The binder covers a patch of the bacterial UPF0102 protein HRbin20_01499 where a helix lies alongside a stretch of strand and loop. Nonpolar side chains share this surface with arginines, glutamates and exposed backbone groups. The binder is a 67-residue minibinder that meets it with two helices.

Target sequence: MDRHSTGRRGEHLAEQFLLEQGYRIVTRNFRLGRHGEIDLIAYDGAALVFIEVKYRRTATYGTPEDAITAAKRRQLRRIAEGFLAITALEAREYRFDVIAIEEGADGSIAIRHWRNAFW

Starting binder sequence: MKLSYDELKALFEKSVPRIIKFLEEEVEEVKKENPSDEEVLKETVKDNIEIMKAFVKHRKKLAERLQ

Backbone model:
Amino acid sequence: MDRHSTGRRGEHLAEQFLLEQGYRIVTRNFRLGRHGEIDLIAYDGAALVFIEVKYRRTATYGTPEDAITAAKRRQLRRIAEGFLAITALEAREYRFDVIAIEEGADGSIAIRHWRNAFW
Amino acid sequence: MKLSYDELKALFEKSVPRIIKFLEEEVEEVKKENPSDEEVLKETVKDNIEIMKAFVKHRKKLAERLQ
């Protein structure tokens, strides 16, 4: 309940943010077997964007997840490669973005969007 | 959106070698990281079968758009 509710909330907020920025959502929660899943996949114009969502309440100080480990980057890249092999979608550009969302105790929302965070 | 036969054929011809290469890489990586581990290899083959099922399902969906 807690983890799934929090994950769903973060992904919902990220999706709404992307729609407001003119993105077109392609897939939510794409899973590739035991490799895992990608939270959101969307077009930003001619770019196909794979999106990792990080959501935290700010009840505790410091420790936003600043960097994605090399192992996590390899994992996500492999899932994206599988998605492309399965769907045969084509785009002029492929990139990974990170959307970090912090929700304050007062209900405030701060969204940070790191374009082209890794590949 | 509708697809001509030539468009569908072109998508199929591009995507079959890509999925085959992807599946081969999955097996090669597991064999490199886990030499002689038969159980891990069997699990990888089962995952590859599910990936191929997803590929076929997607191609059936594209074929429904044939005019």

All structures here are computed, and each effect on binding is a judgment drawn from a modelled interface, not a measurement.

At the start, the binder's first helix contacts the target through R18, F22, E25 and E26, and its second through E43, D47, I51, F55 and H58. Each mutant is made from, and compared with, the best design so far.

## Mutant 1: R18E and E26M

With R18E and E26M in the first helix, predicted affinity is much lower. Binder R18 originally rests on target A85, while binder E26 hydrogen bonds to target H35 and forms a salt bridge with target R78. Methionine cannot replace that charge pairing, but the mutant has no reliable pose, and the two effects cannot be separated.

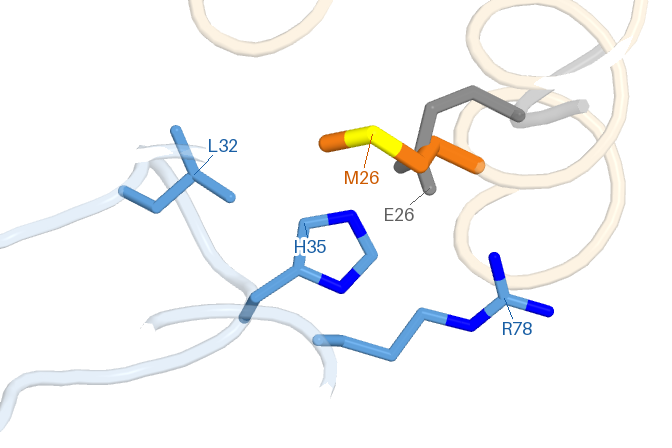
E26M beside target L32, H35 and R78, with the old side chain in gray, the new one in orange and target residues in blue. These views use one predicted model apiece and draw its polar contacts as dashes; the text follows the consensus of the predictions, so the two can differ.

## Mutant 2: F22Y and E43D

The mutant carrying F22Y and E43D is predicted to bind far more weakly. In the starting design, binder F22 nestles among target L32, R78, E81, G82 and A85, and the backbone of binder E43 hydrogen bonds to target R34. An added hydroxyl may be hard to bury at position 22, though the mutant's placement is uncertain and either substitution could be responsible.

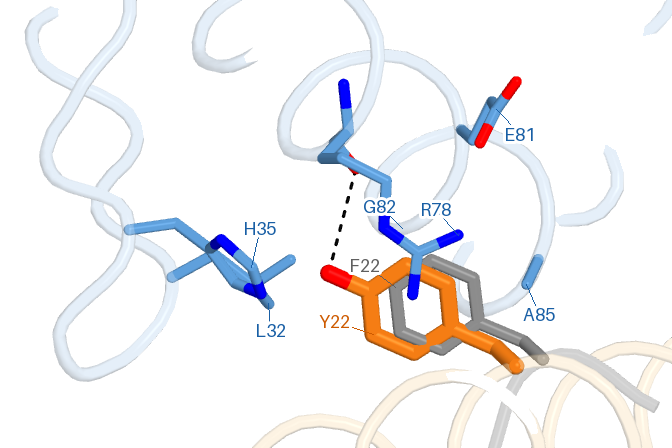
F22Y among target L32, H35, R78, E81, G82 and A85.

## Mutant 3: E50D

E50D, in the second helix, is computed to be favorable. The glutamate has no lasting contact, whereas the shorter aspartate lies against target G33 and hydrogen bonds to the backbone of target R34. Charge is unchanged, so the gain probably reflects better placement of the carboxylate. Binder S15 and I19 also engage target I86, while binder F22 and D47 lose packing against target A85 and R34, respectively. E50D is carried forward.

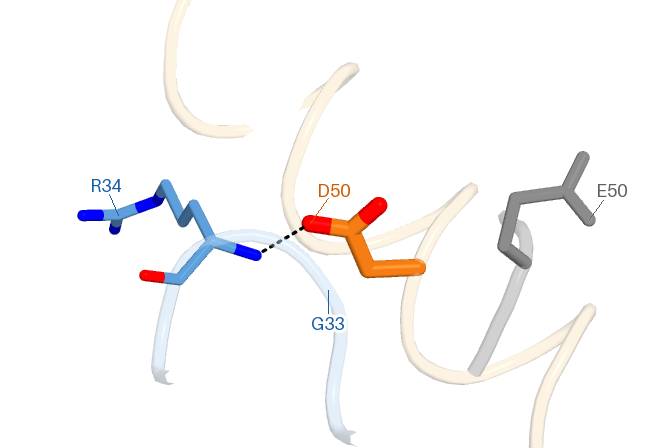
E50D next to target G33 and R34.

## Mutant 4: A54T

A54T lowers predicted affinity. This second-helix alanine touches target F30, and threonine reaches target I86 as well. Binder K14 and D47 gain contacts, but binder S15 loses its hydrogen bond to the target I86 backbone, and binder D50 leaves target G33. The branched side chain may shift its neighbors in this setting. Alanine stays.

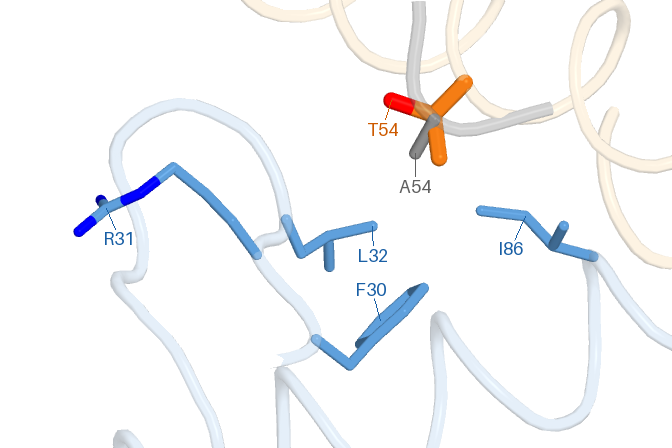
A54T with target F30, R31, L32 and I86.

## Mutant 5: F55R

F55R is computed to be strongly unfavorable. The phenylalanine, on the second helix, lies against target I86, and with arginine the model finds no dependable arrangement of the complex. A charged group is probably a poor replacement for a ring covering a nonpolar side chain.

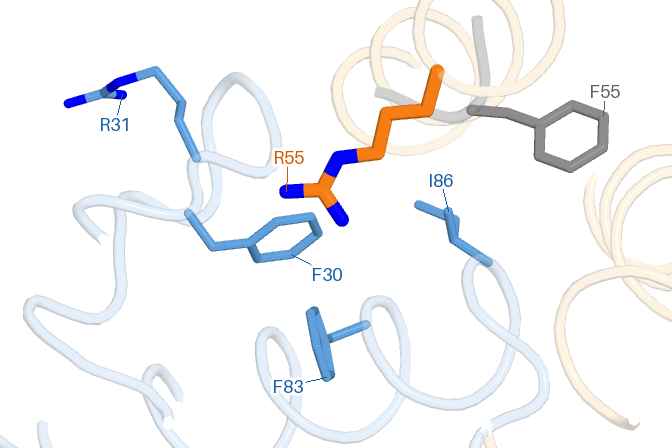
F55R, laid onto the earlier design's pose, near target F30, R31, F83 and I86.

## Mutant 6: R18Y

After R18Y, the binder is predicted to bind much more weakly. In the best design so far, the arginine contacts target A85 and pairs with target E90. Tyrosine keeps only the A85 contact. Although some contacts form elsewhere, binder K14 comes off target A88, and binder S15 and I19 come off target I86. The rigid ring may be displacing this part of the first helix.

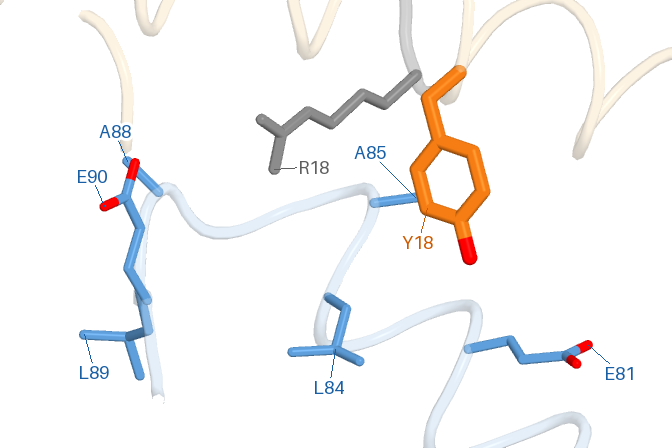
R18Y beside target E81, L84, A85, A88, L89 and E90.

## Mutant 7: I51W

With I51W, predicted affinity is far lower. The second-helix isoleucine sits against target L32 and I86, and the tryptophan mutant cannot be placed with confidence. Both side chains are hydrophobic, so the likely difficulty is fitting a large indole into the space between the proteins.

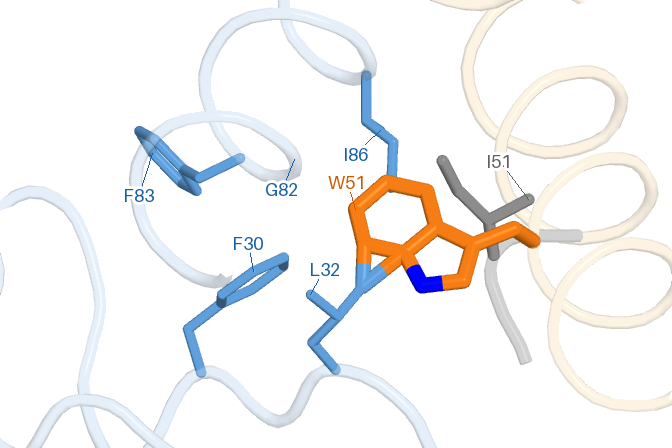
I51W facing target F30, L32, G82, F83 and I86.

## Mutant 8: F22Q and E26Q

Together, F22Q and E26Q are computed to be highly unfavorable. The first removes the ring lying on target L32, R78, E81 and G82, and the second removes a charge paired with target R78. Glutamine supplies neither a broad nonpolar face nor a salt bridge. No trustworthy pose emerges, and the share of each substitution is unknown.

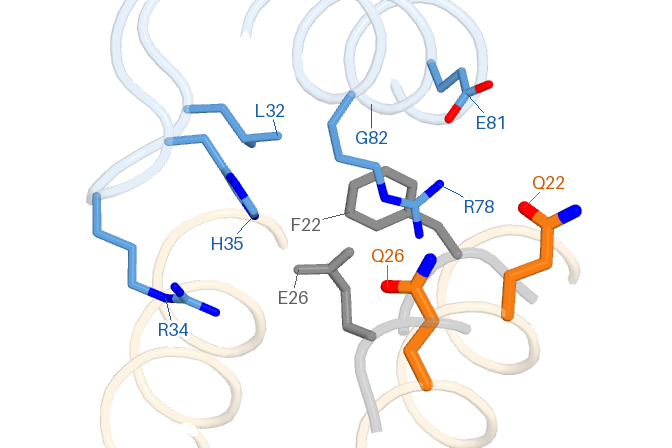
F22Q and E26Q, laid onto the earlier design's pose, with target L32, R34, H35, R78, E81 and G82.

## Mutant 9: R59Y

The R59Y mutant is predicted to bind more tightly. Arginine at this second-helix position has no consistent partner, while tyrosine hydrogen bonds to the backbone of target I86. Its stiff ring may present a donor in a way that suits the surrounding interface. Among other shifts, binder K14 gains a salt bridge with target E90, and binder I51 loses contact with target I86. R59Y joins E50D in the best design so far.

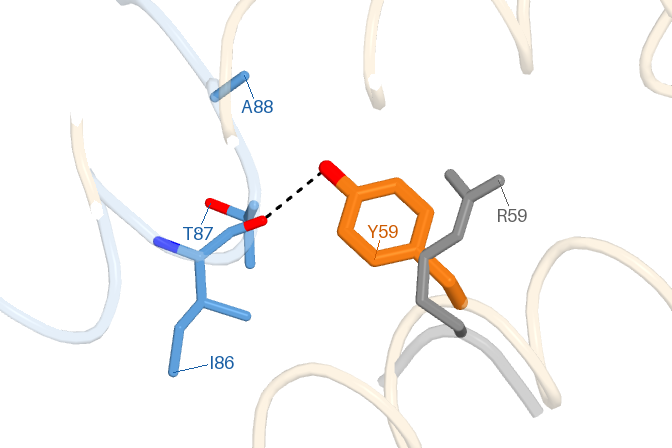
R59Y near target I86, T87 and A88.

## Mutant 10: I51M

I51M is computed to be unfavorable. Isoleucine now touches only target L32, and methionine extends to target G82 and I86 too. However, binder Y59 loses its hydrogen bond, and binder E26 and D47 lose packing against target H35 and R34, respectively. The longer side chain seems to add local contacts at the expense of the wider fit, and isoleucine is retained.

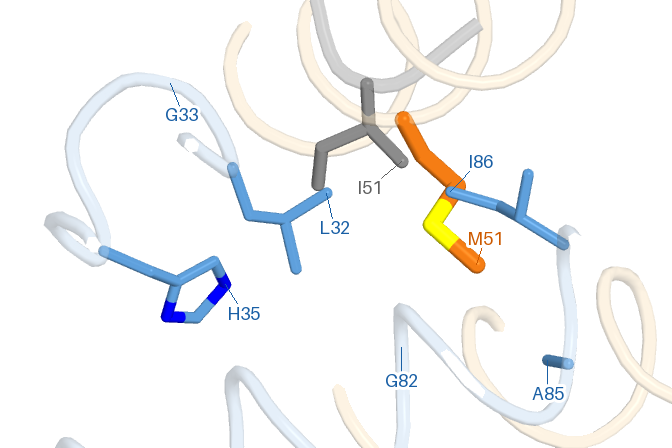
I51M among target L32, G33, H35, G82, A85 and I86.

## Mutant 11: Y59K

Y59K leaves predicted affinity much lower. Lysine still hydrogen bonds to the target I86 backbone, so that bond alone does not explain the advantage of tyrosine. What disappears is the hydrogen bonding from binder S15 to the backbone of target A85 and I86. The ring may support this neighboring arrangement better than a flexible, positive lysine or arginine does.

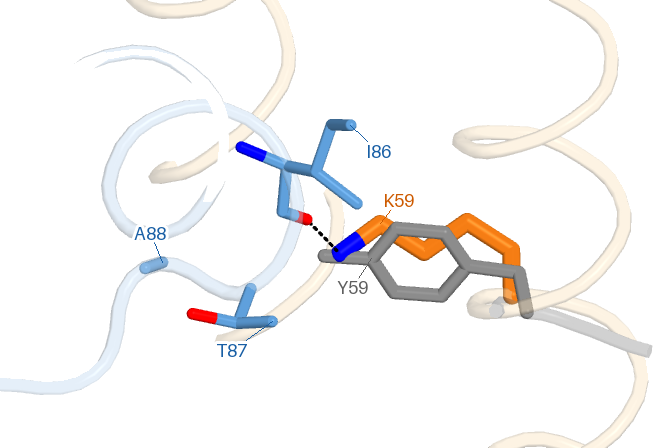
Y59K alongside target I86, T87 and A88.

## Mutant 12: E25P

With E25P, the design is predicted to bind far more weakly. The glutamate forms a salt bridge with target R78, which proline only grazes. Proline also lacks the amide hydrogen needed for helical hydrogen bonding, so it probably distorts the first helix as well as removing a charge.

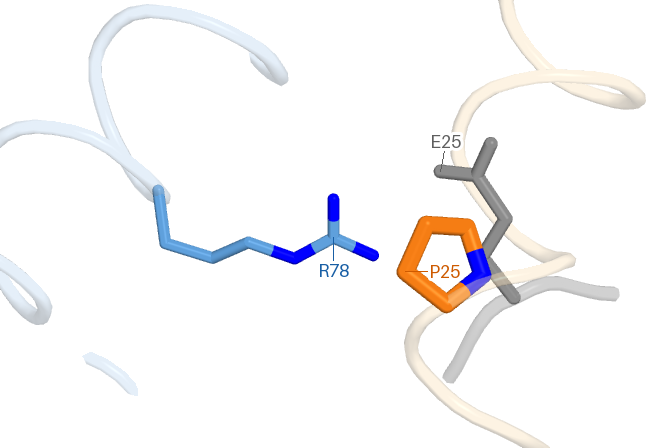
E25P opposite target R78.

## Mutant 13: E25L

For E25L, predicted affinity is lower. Leucine gives up the salt bridge to target R78 without finding another stable contact, and binder E26 loses its packing against target H35. Because leucine suits a helix, this suggests that the acidic group matters in itself, with backbone disruption adding to the larger penalty for proline.

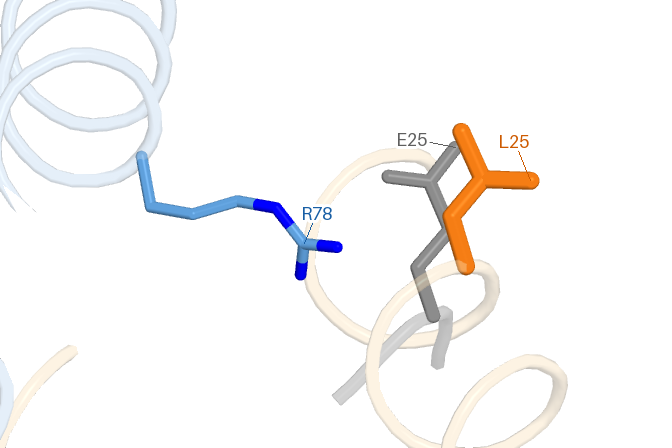
E25L opposite target R78.

## Mutant 14: D47N and A54T

D47N and A54T, both in the second helix, together give higher predicted affinity. Asparagine keeps the packing and backbone hydrogen bond to target R34, but loses the salt bridge to it and the contact with target G33. At binder position 54, alanine only brushes target R31 and I86, whereas threonine settles against target F30 and I86.

A54T alone is computed to be unfavorable in the earlier design with R59, and D47N is not tested alone. The gain could therefore come from the asparagine, from the threonine in its new setting, or from their combination. Both are carried forward.

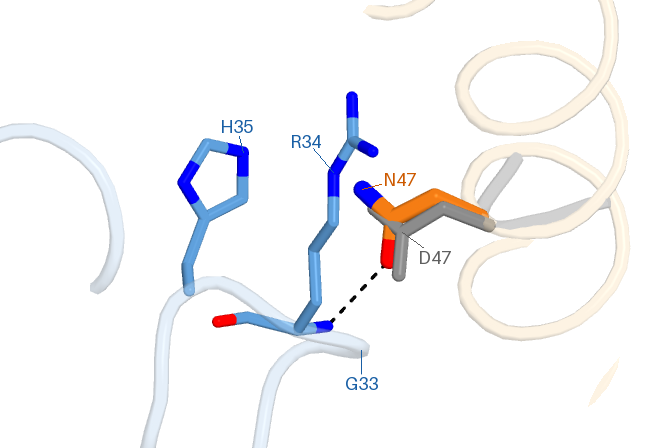
D47N beside target G33, R34 and H35.

## Mutant 15: R18A

R18A leaves predicted affinity about the same. Alanine preserves the contact with target A85 and drops the salt bridge to target E90, which thus appears to contribute little. This points to bulk or shape as the likelier problem with tyrosine here. The best design so far keeps its arginine.

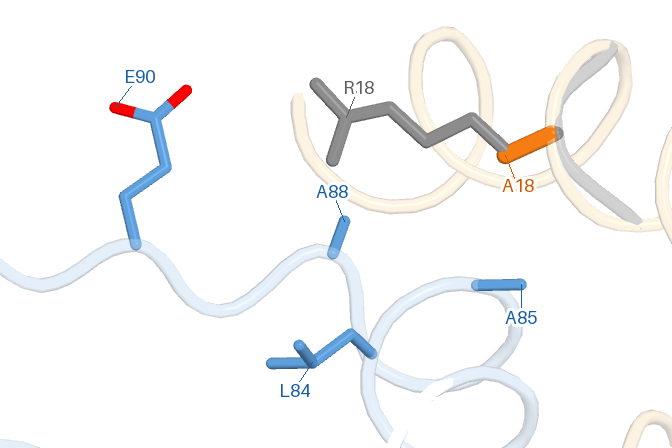
R18A with target L84, A85, A88 and E90.

## Mutant 16: F22H

The F22H mutant is predicted to bind more weakly. Phenylalanine fits closely against target L32, R78, E81 and G82, while the smaller, more polar histidine hardly reaches them. Target R78 also exchanges its salt bridge with binder E25 for one with binder E29. A ring alone seems insufficient at this site, and phenylalanine stays.

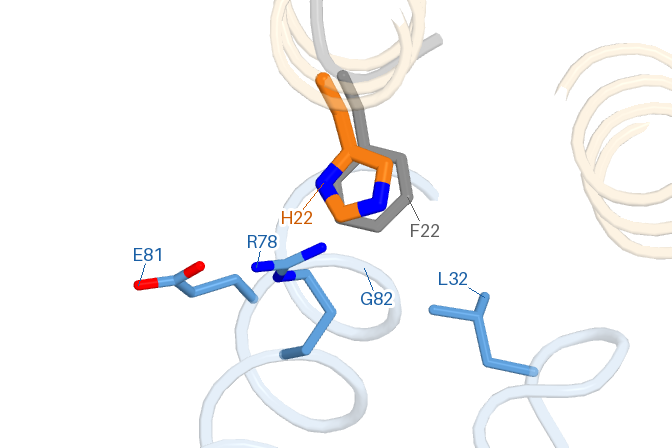
F22H against target L32, R78, E81 and G82.

## The final design

The best design overall is mutant 14, which carries D47N, E50D, A54T and R59Y, all in the second helix. Its interface is modelled with confidence, and its predicted affinity is much higher than that of the starting design.

Final binder sequence: MKLSYDELKALFEKSVPRIIKFLEEEVEEVKKENPSDEEVLKETVKNNIDIMKTFVKHYKKLAERLQ

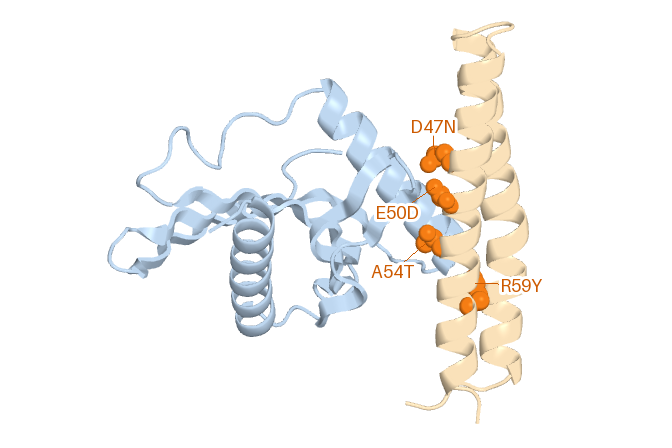
The whole final complex, with the target in pale blue, the binder in pale orange and the side chains that differ from the start as orange spheres.

## What this target wants from a binder

On the binder's first helix, the predictions favor phenylalanine at position 22, lying over target G82 and against L32, R78 and E81. They also favor a nearby acidic group for target R78. That evidence is direct for binder E25, while E26 is changed only in double mutants. Binder position 18 accepts arginine or alanine against target A85.

On the second helix, the predictions favor isoleucine at position 51 against target L32 and phenylalanine at 55 against target I86. Exposed target backbone offers polar partners: aspartate at binder position 50 reaches target R34 when first introduced, and binder Y59 and S15 bond to the end of the target helix around I86. Binder N47 and T54 are supported only as a pair.

The changes to avoid, by these predictions, are tyrosine at binder position 18, a more polar residue at 22, proline or leucine at 25, a longer or bulkier side chain at 51, and a positive residue in place of the ring at 55 or 59. Extra contacts at one position do not guarantee higher predicted affinity, since they can come with losses elsewhere in the interface.